Biochemist: The target is zebrafish 8-oxo-dGDP phosphatase NUDT18, with this sequence: MDSQSSILEENLEKILRGEGLEFDSVAEQVDPVTLRKNVCYIVGAVIFNSKEEVLMVQEAKRECYGRWYLPAGRMEECESILEALQREVREEAGIDCQPITLLLVQEQGPRWVRFIFLAEETGGSLKTTAEADDESLQAHWWDRKSPLPLRAHDILSLIDAGLKYRRNPWFPVTQPVDFPCHVVCQRLFLTFISSRADADDRLWLLMSNNNTSHHPRLPIVVSFRTYISKAVSKLIEDCMPSSYISVHIRGILGVQHNGRIPGKTDGICFNTLVLLENTEEGAEIGSPPSLETDCYRWQEVTNQGLKAKIIERIKDGSVLPFQSL

The starting binder is a nanobody, numbered sequentially along its chain: QVQLQESGGGLVQAGGSLRLSCTTSGFTFSYYAFSWFRQAPGEEREFVGAISGSGGYTDYADSVKGRFTISRDNAKNTFYLQMNSLKTEDTAVYYCAKDIFGYSYDLTDSYFDYWGQGTQVTVSS

Predicted starting complex, target first:
Amino acid sequence: MDSQSSILEENLEKILRGEGLEFDSVAEQVDPVTLRKNVCYIVGAVIFNSKEEVLMVQEAKRECYGRWYLPAGRMEECESILEALQREVREEAGIDCQPITLLLVQEQGPRWVRFIFLAEETGGSLKTTAEADDESLQAHWWDRKSPLPLRAHDILSLIDAGLKYRRNPWFPVTQPVDFPCHVVCQRLFLTFISSRADADDRLWLLMSNNNTSHHPRLPIVVSFRTYISKAVSKLIEDCMPSSYISVHIRGILGVQHNGRIPGKTDGICFNTLVLLENTEEGAEIGSPPSLETDCYRWQEVTNQGLKAKIIERIKDGSVLPFQSL
Amino acid sequence: QVQLQESGGGLVQAGGSLRLSCTTSGFTFSYYAFSWFRQAPGEEREFVGAISGSGGYTDYADSVKGRFTISRDNAKNTFYLQMNSLKTEDTAVYYCAKDIFGYSYDLTDSYFDYWGQGTQVTVSS
Repeated sequence: MDSQSSILEENLEKILRGEGLEFDSVAEQVDPVTLRKNVCYIVGAVIFNSKEEVLMVQEAKRECYGRWYLPAGRMEECESILEALQREVREEAGIDCQPITLLLVQEQGPRWVRFIFLAEETGGSLKTTAEADDESLQAHWWDRKSPLPLRAHDILSLIDAGLKYRRNPWFPVTQPVDFPCHVVCQRLFLTFISSRADADDRLWLLMSNNNTSHHPRLPIVVSFRTYISKAVSKLIEDCMPSSYISVHIRGILGVQHNGRIPGKTDGICFNTLVLLENTEEGAEIGSPPSLETDCYRWQEVTNQGLKAKIIERIKDGSVLPFQSL
Repeated sequence: QVQLQESGGGLVQAGGSLRLSCTTSGFTFSYYAFSWFRQAPGEEREFVGAISGSGGYTDYADSVKGRFTISRDNAKNTFYLQMNSLKTEDTAVYYCAKDIFGYSYDLTDSYFDYWGQGTQVTVSS
């Protein structure tokens, strides 16, 4: 096994564990995004106490005054996603928290993203009405059964996701990692599996042919004007224009962001697991789709341990869900 | 063409048992999670249970836990709902559904891209 294969395999392992890789450059003509100018990131927290009551805050904003919601708010300049979560929970509820895992990423195009976390209380005291301000009126633990005037009912499924995770935790946990990125994009862990009766599955990954790199790298697609699945579909359409290819976005393996330099590092890289299937009738093909470009190539995964990990991830799907609104 | 087809519904007395099947085609069965849902007249669709691609992970609604069991047979591209100790409250149309994101937490129907047509289960007292 040569040193380039070993480096690639190590990098693939990092992505599968929810760690990050240094972000590679994208096309020179892609302008960086800027927080609060052309992207908006929201954080929200699901926090339970020992009675399985959920932390709720009473809204102070005029359009939803007195109604209840999860602790949530917009990210500010120069903070990480985790710092924003901890700040919002402290400001709105008076509670210190430790993030456990992302539960869901939501998007409305590439310019609006909401990160929902399961977190645990580590300190602080519930905000009382005597401490009411523009952030919130107060905070309470809600038993999830008593009538409570909610700002919106979308949070009920988010609370249920937190409960499900507590009963049946997935591993690895998924948290944002501290890597700079200047655009909203996806690094594609794009798989093709060739299956036959009586034979082991063969697994292929799509790799980028980058003249500036000495080792293979995973493709990066910039999310442009639409949600994640359309950017992936565009790449497939450009590289493999066949009506017999079915594209399945399985979920997010990891999230990279750091936000330290406004207007330069305000982007997010999603490491996205994708499965391609050939739907051609009568297909006996053991090979991935033909590529109509030199920009990419198929790489078979011959390391049996790594192949097994990737296939297990596809079959049993411990991946972060992604929802386009 | 992706297809899901339920079968095995029918009339059964309270305390009885019934086994539903969902036969699938048009995709690689072993790589996807599946769920059962049910809907009684005038009610919203309700999650019943889910199974991961390997069958190693299952989850159930509290109302059916301990009475219902989900399993799969990858050789037949079929998954099952074994319903024991049936109650009149279990009367519903039962649907099978394919998970968009693989096995995760989702209890809502927005995360499922393909659905069967449904099979009626009626539990008489």

Structural biologist: Every structure and outcome here comes from comparing computed predictions, and none is measured.

Biochemist: Would S104L with D106G be a step backward for this binder?

Structural biologist: No, the prediction is more like standing still. These CDR3 swaps add a hydrophobic side chain and remove an acidic one, but the binder has no reliable placement on the target before or after, so there are no contacts to interpret. The starting binder remains the parent sequence.

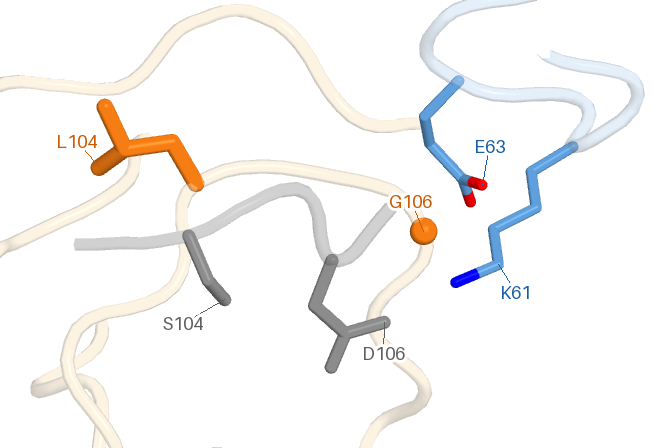
Close-up of S104L and D106G with target K61 and E63, the parent binder laid onto the new pose, showing old side chains in gray, new ones in orange and target residues in blue. Only one of the repeated predictions is pictured each time, with dashes for its possible hydrogen bonds; a bond that most other predictions lack is treated as absent in the text.

Biochemist: Tell me plainly whether D106S helps or harms binding.

Structural biologist: It helps greatly in the prediction. The binder now takes a defined pose, with S106 just grazing target K164. So faint a contact hardly explains the gain. Losing the aspartate may be what matters, in which case S104L may have masked that benefit in the previous design. This becomes the parent sequence.

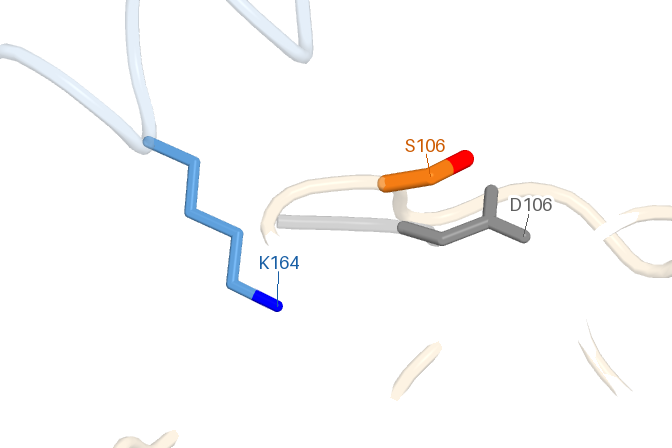
Close-up of D106S with target K164.

Biochemist: Would D59E with S106G hurt the binder's grip?

Structural biologist: No, predicted binding holds steady. In CDR2, D59 forms a salt bridge with target R167, whereas the longer E59 only brushes target N168. Glycine at 106 grazes target K164 as serine does. That particular salt bridge therefore seems dispensable. Neither swap is kept.

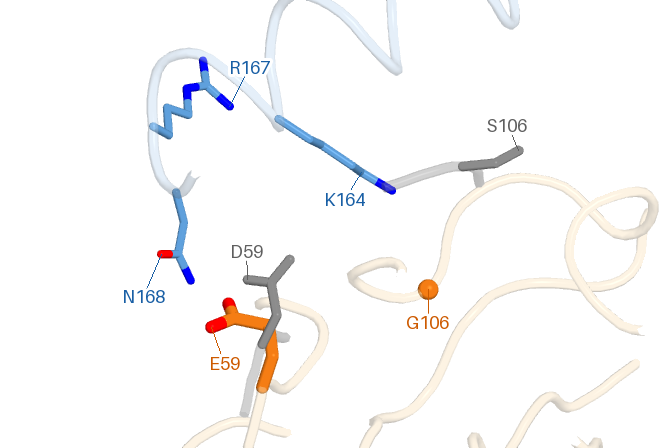
Close-up of D59E and S106G with target K164, R167 and N168.

Biochemist: Is Y57R with F101L likely to strengthen binding?

Structural biologist: No, it is predicted to weaken it. In CDR3, F101 rests against target P321 and F322, while leucine finds no lasting contact. In CDR2, Y57 lies against target D316, whereas arginine packs against target W170 and hydrogen bonds to its backbone.

The pose also shifts. Binder Y31 trades target S195 and I314 for E277 and the backbone of I193, and binder Y32 leaves target R250. Losing an aromatic ring suited to proline and phenylalanine is a plausible cause, but neither swap is isolated. The parent sequence stays.

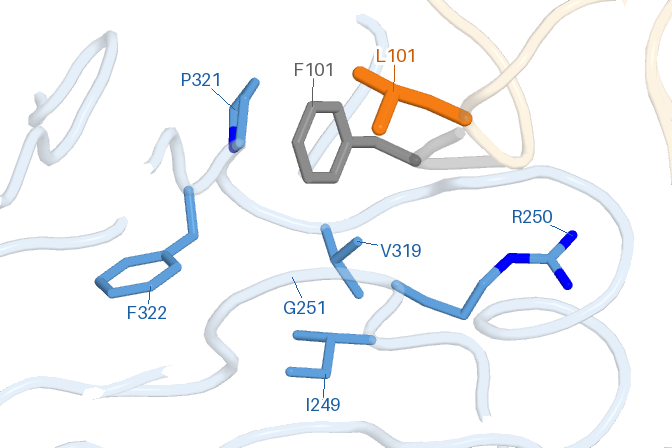
Close-up of F101L with target residues including R250, P321 and F322.

Biochemist: Tell me whether Y105F with S106G affects binding.

Structural biologist: It doesn't appear to in the prediction. Y105 in CDR3 packs against target K164, Y165 and W170 and hydrogen bonds to the backbone of N168. Phenylalanine, lacking the hydroxyl, keeps only K164, and G106 has no stable partner. A new hydrogen bond from the backbone of binder I100 to target R250 may offset the losses. Neither swap is carried forward.

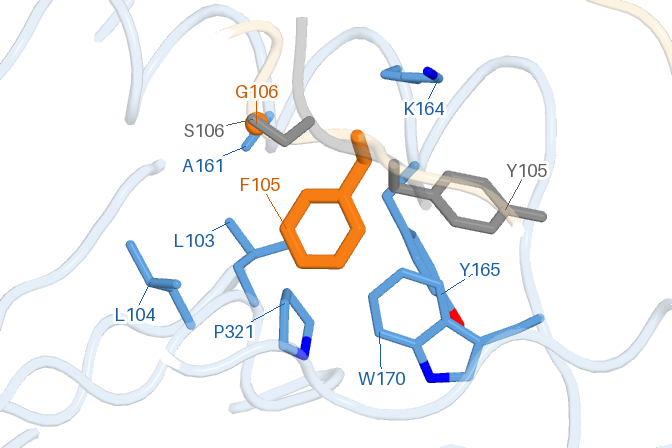
Close-up of Y105F and S106G with target residues including K164, Y165 and W170.

Biochemist: Would T28K be a step backward?

Structural biologist: No, it is a small predicted step forward. T28 in CDR1 hydrogen bonds to target E277 through both side chain and backbone. Lysine keeps the backbone bond, lies along target I193 and E277, and hydrogen bonds to target S195. Its long, amine-tipped chain probably suits this mix of greasy and polar surface.

Nearby, binder Y31 gives up target S195 and L275 and gains I311, while binder Y32 gains target L275 and loses its hydrogen bond to H248. T28K joins the parent sequence.

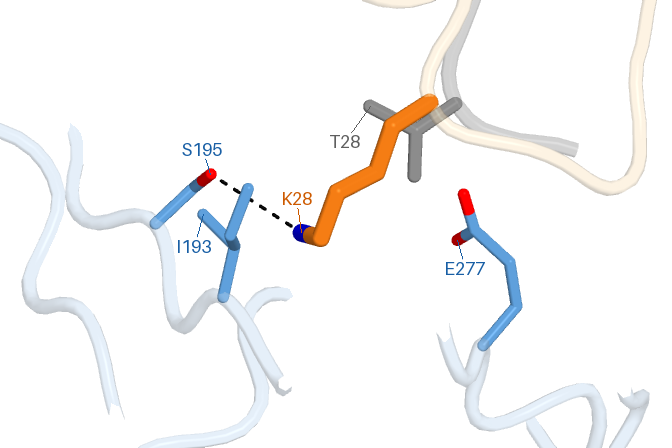
Close-up of T28K with target I193, S195 and E277.

Biochemist: Tell me plainly whether Y31D helps or harms.

Structural biologist: It harms predicted binding severely. Y31 in CDR1 nestles against target I193, I311, I314 and K315, hydrogen bonds to D201, and bonds through its backbone to R250. With aspartate, the binder has no reliable placement. A short acid probably cannot replace the ring against those isoleucines, and target D201 may repel it. The tyrosine stays.

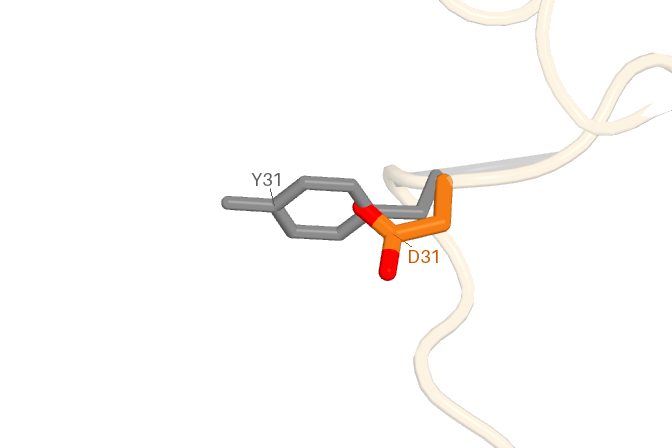
Close-up of Y31D, with the parent binder laid onto the new pose.

Biochemist: Would G56R with Y57R hurt the grip on the target?

Structural biologist: No, it is predicted to improve it. G56 in CDR2 has no stable contact, but arginine there forms salt bridges with target E312 and D316. R57 keeps the tyrosine's packing against target D316 and adds W170. Positive charge facing this acidic stretch of helix is the likely benefit. Y57R also appears in the weaker F101L design, which hints that R56 matters more, though neither is tested alone. Both enter the parent sequence.

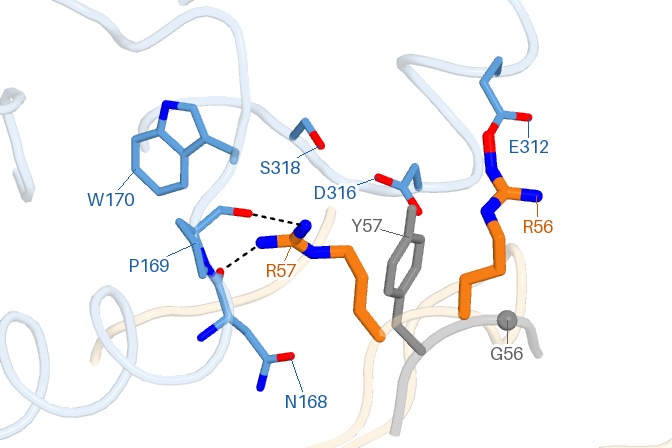
Close-up of G56R and Y57R with target residues including W170, E312 and D316.

Biochemist: Are K28T, R57Y and S106G together likely to strengthen binding?

Structural biologist: No, they are expected to weaken it. T28 hydrogen bonds to target E277 but lacks the lysine's packing and its bond to the backbone of target I193. Y57 keeps target D316 and loses W170, while position 106 has no lasting contact either way. Elsewhere, binder Y31 loses target I311, binder Y111 loses target L104, and binder L107 moves from target D160 to A161.

R56 is still present, so the decline suggests that K28, R57 or both contribute. The parent sequence is unchanged.

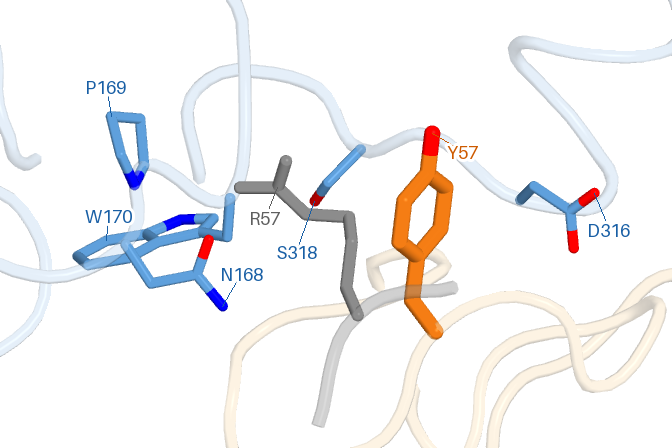
Close-up of R57Y with target residues including W170 and D316.

Biochemist: Tell me whether combining G53D, R56N, G102T, S110H and Y111I affects binding.

Structural biologist: It seems to: predicted binding weakens sharply, and no dependable pose remains. In the parent's CDR2, G53 hydrogen bonds backbone to backbone with target K315, and R56 pairs with target E312 and D316. In CDR3, G102 skims target R250, G317 and V319, S110 brushes target Q323, and Y111 rests on target L104 and P321.

Replacing the glycines may crowd close approaches, while R56N removes a charge and Y111I a ring. No single swap can be blamed, and none is kept.

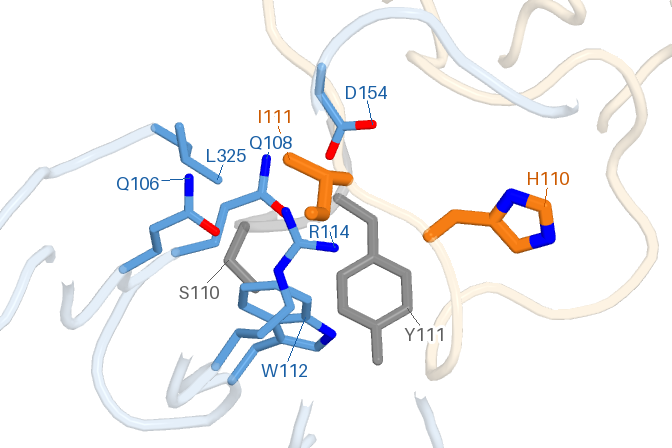
Close-up of S110H and Y111I, the parent binder laid onto the new pose, with target residues including W112, R114 and D154.

Biochemist: Would F34M, S106G, T108K, D109E and S110E together be a step backward?

Structural biologist: No, a slight step forward in the prediction. Yet none of the new residues, M34 in CDR1 or the rest in CDR3, holds a target contact. T108's packing against target S157 and S110's light touch on target Q323 both disappear.

Binder F101 gains a backbone hydrogen bond to target R250 but leaves P321. Binder K28 loses its backbone bond to target E277, and binder Y32 leaves target R250. These contacts don't clearly explain the gain, which may reflect loop shape. The whole set enters the parent sequence.

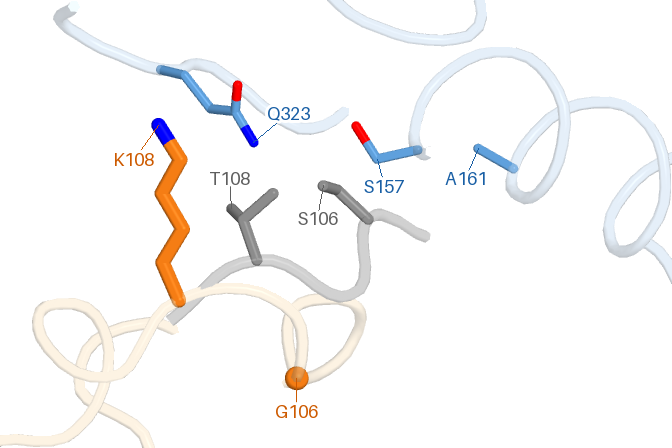
Close-up of S106G and T108K with target S157, A161 and Q323.

Biochemist: Tell me plainly whether L107E with K108T helps or harms.

Structural biologist: Neither, really, as modelled. L107 in CDR3 only grazes target S157, whereas glutamate forms salt bridges with target K164 and R167. Position 108 stays unengaged, and binder S30 settles against target K315. Exposed charges give up favorable contact with water when they pair, which may cancel the benefit. The parent sequence stays.

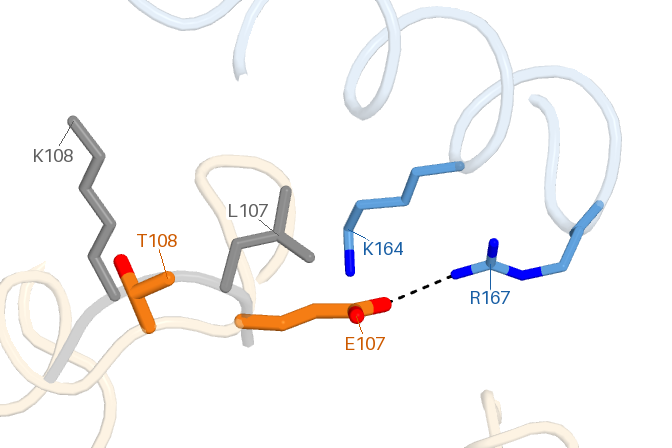
Close-up of L107E and K108T with target K164 and R167, the parent binder laid onto the new pose.

Biochemist: Would S30K with K108T hurt the binder's grip?

Structural biologist: Yes, it is predicted to weaken binding. S30 in CDR1 lightly touches target K315. Lysine gains a salt bridge with target D201 but also presses against K315, bringing like charges together. T108 merely brushes target S157. Binder K28 gains a bond to the backbone of target I193, while binder F101 loses its bond to target R250.

Repulsion at K30 is a reasonable suspect, since K108T also occurs in the preceding neutral design, but it isn't isolated. Both swaps are dropped.

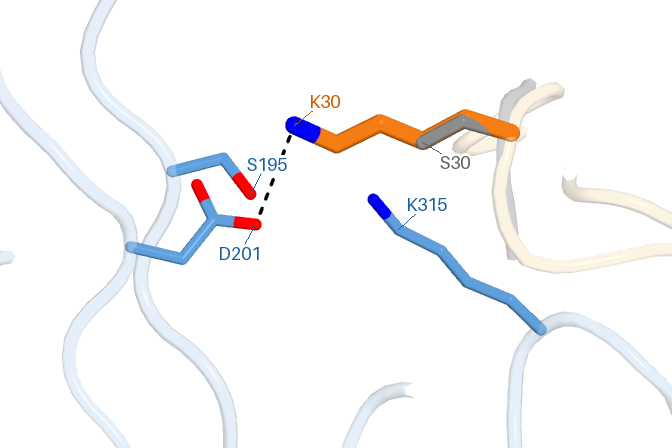
Close-up of S30K with target S195, D201 and K315.

Biochemist: Is A33S with G106P likely to strengthen binding?

Structural biologist: No, it is predicted to be neutral. Position 33 in CDR1 has no lasting contact either way, and P106 only skims target K164. Binder S52 and S54 gain hydrogen bonds to target D316 as S54 lets go of target K315, and binder K28 gains packing against target I193. It looks like an even trade, and the parent sequence stands.

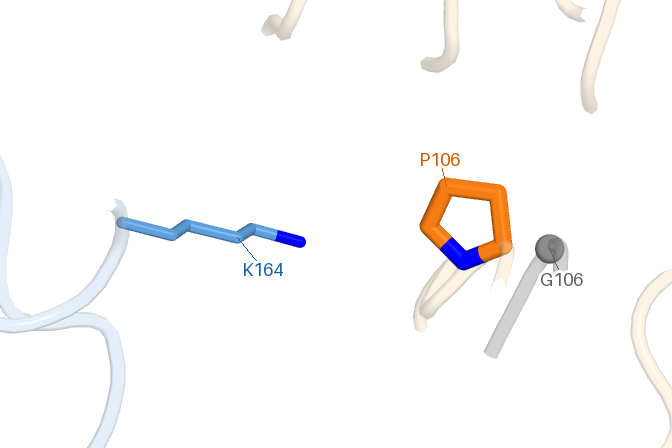
Close-up of G106P with target K164.

Biochemist: Tell me whether Y105F with K108T affects binding.

Structural biologist: It doesn't appear to, by the prediction. In this parent, Y105 rests only on target P321. Phenylalanine adds target L103, L104, L158, A161 and W170, a hydrophobic surface suited to its ring, and T108 hydrogen bonds to target S157.

Binder K28, Y32 and S52 also gain contacts, but binder S54 loses target K315, and binder D59 loses its salt bridge, here with target K164. Those losses may balance the extra packing. Neither swap is kept.

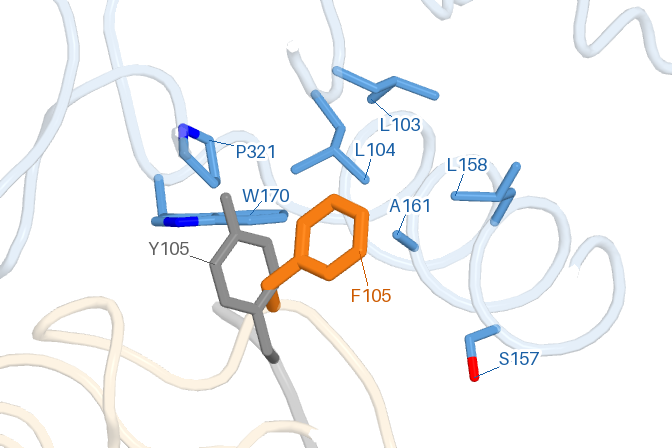
Close-up of Y105F, the parent binder laid onto the new pose, with target residues including L103, L104, L158, W170 and P321.

Biochemist: Would K65E with Y105F be a step backward?

Structural biologist: No, predicted binding more or less stands still. Framework K65 sits near the like charge of target R167, and glutamate removes that pairing without gaining a partner. F105 packs against target L104, A161 and W170 as well as P321, and its backbone hydrogen bonds to target K164.

Other contacts reshuffle, with binder F101, for example, gaining target F322 but losing its bond to R250. Easing the repulsion and adding packing apparently bring no net benefit, so the parent sequence stays.

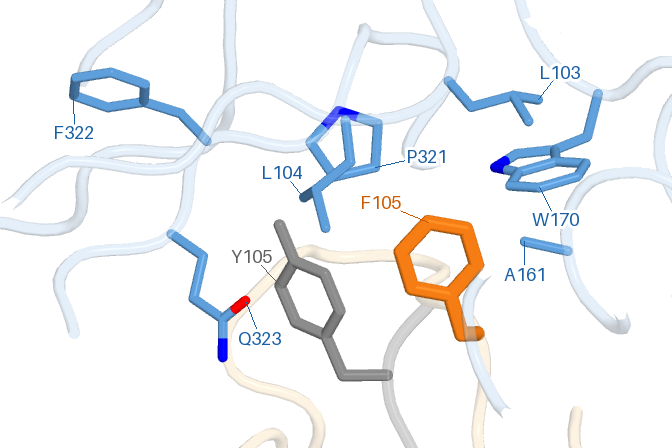
Close-up of Y105F with target residues including L104, A161, W170 and P321.

Biochemist: Which design comes out best overall?

Structural biologist: The one carrying T28K, F34M, G56R, Y57R, D106G, T108K, D109E and S110E relative to the start. It has a confidently modelled interface and is predicted to bind far better than the starting binder: QVQLQESGGGLVQAGGSLRLSCTTSGFKFSYYAMSWFRQAPGEEREFVGAISGSGRRTDYADSVKGRFTISRDNAKNTFYLQMNSLKTEDTAVYYCAKDIFGYSYGLKEEYFDYWGQGTQVTVSS

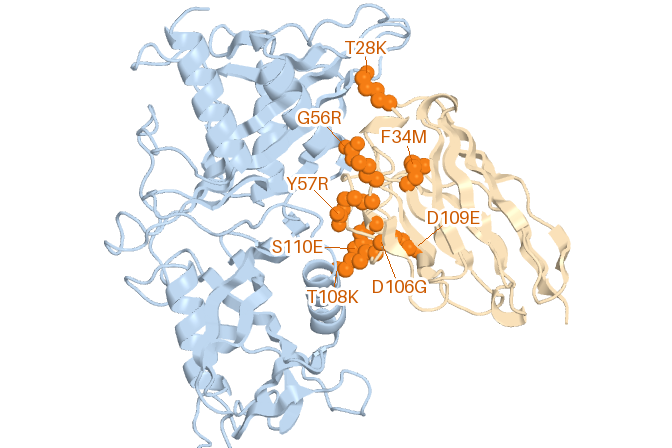
The whole final complex, with the target pale blue, the binder pale orange and side chains that differ from the start as orange spheres.

Biochemist: What does this target want from a binder?

Structural biologist: In CDR1, the predictions favor tyrosine at 31, covering target I193, I311 and I314 while hydrogen bonding to D201. Binder Y32 supports it against target H248 and E277, and lysine is slightly preferred to threonine at 28.

In CDR2, they favor arginines at 56 and 57 together, the former facing target E312 and D316 and the latter W170. Small residues at binder positions 52 to 54 lie close to target K315 and D316, and binder D59 pairs with target K164.

In CDR3, they favor keeping F101, whose backbone bonds to target R250. Either tyrosine or phenylalanine serves at 105, and serine, glycine or proline is tolerated at 106.

They argue against aspartate at binder positions 31 and 106 and, less certainly, against lysine at 30 or replacing G53, R56, G102, S110 and Y111 wholesale. An added salt bridge or more hydrophobic contact does not by itself ensure better predicted binding, so each needs weighing against neighboring charges and the contacts lost elsewhere.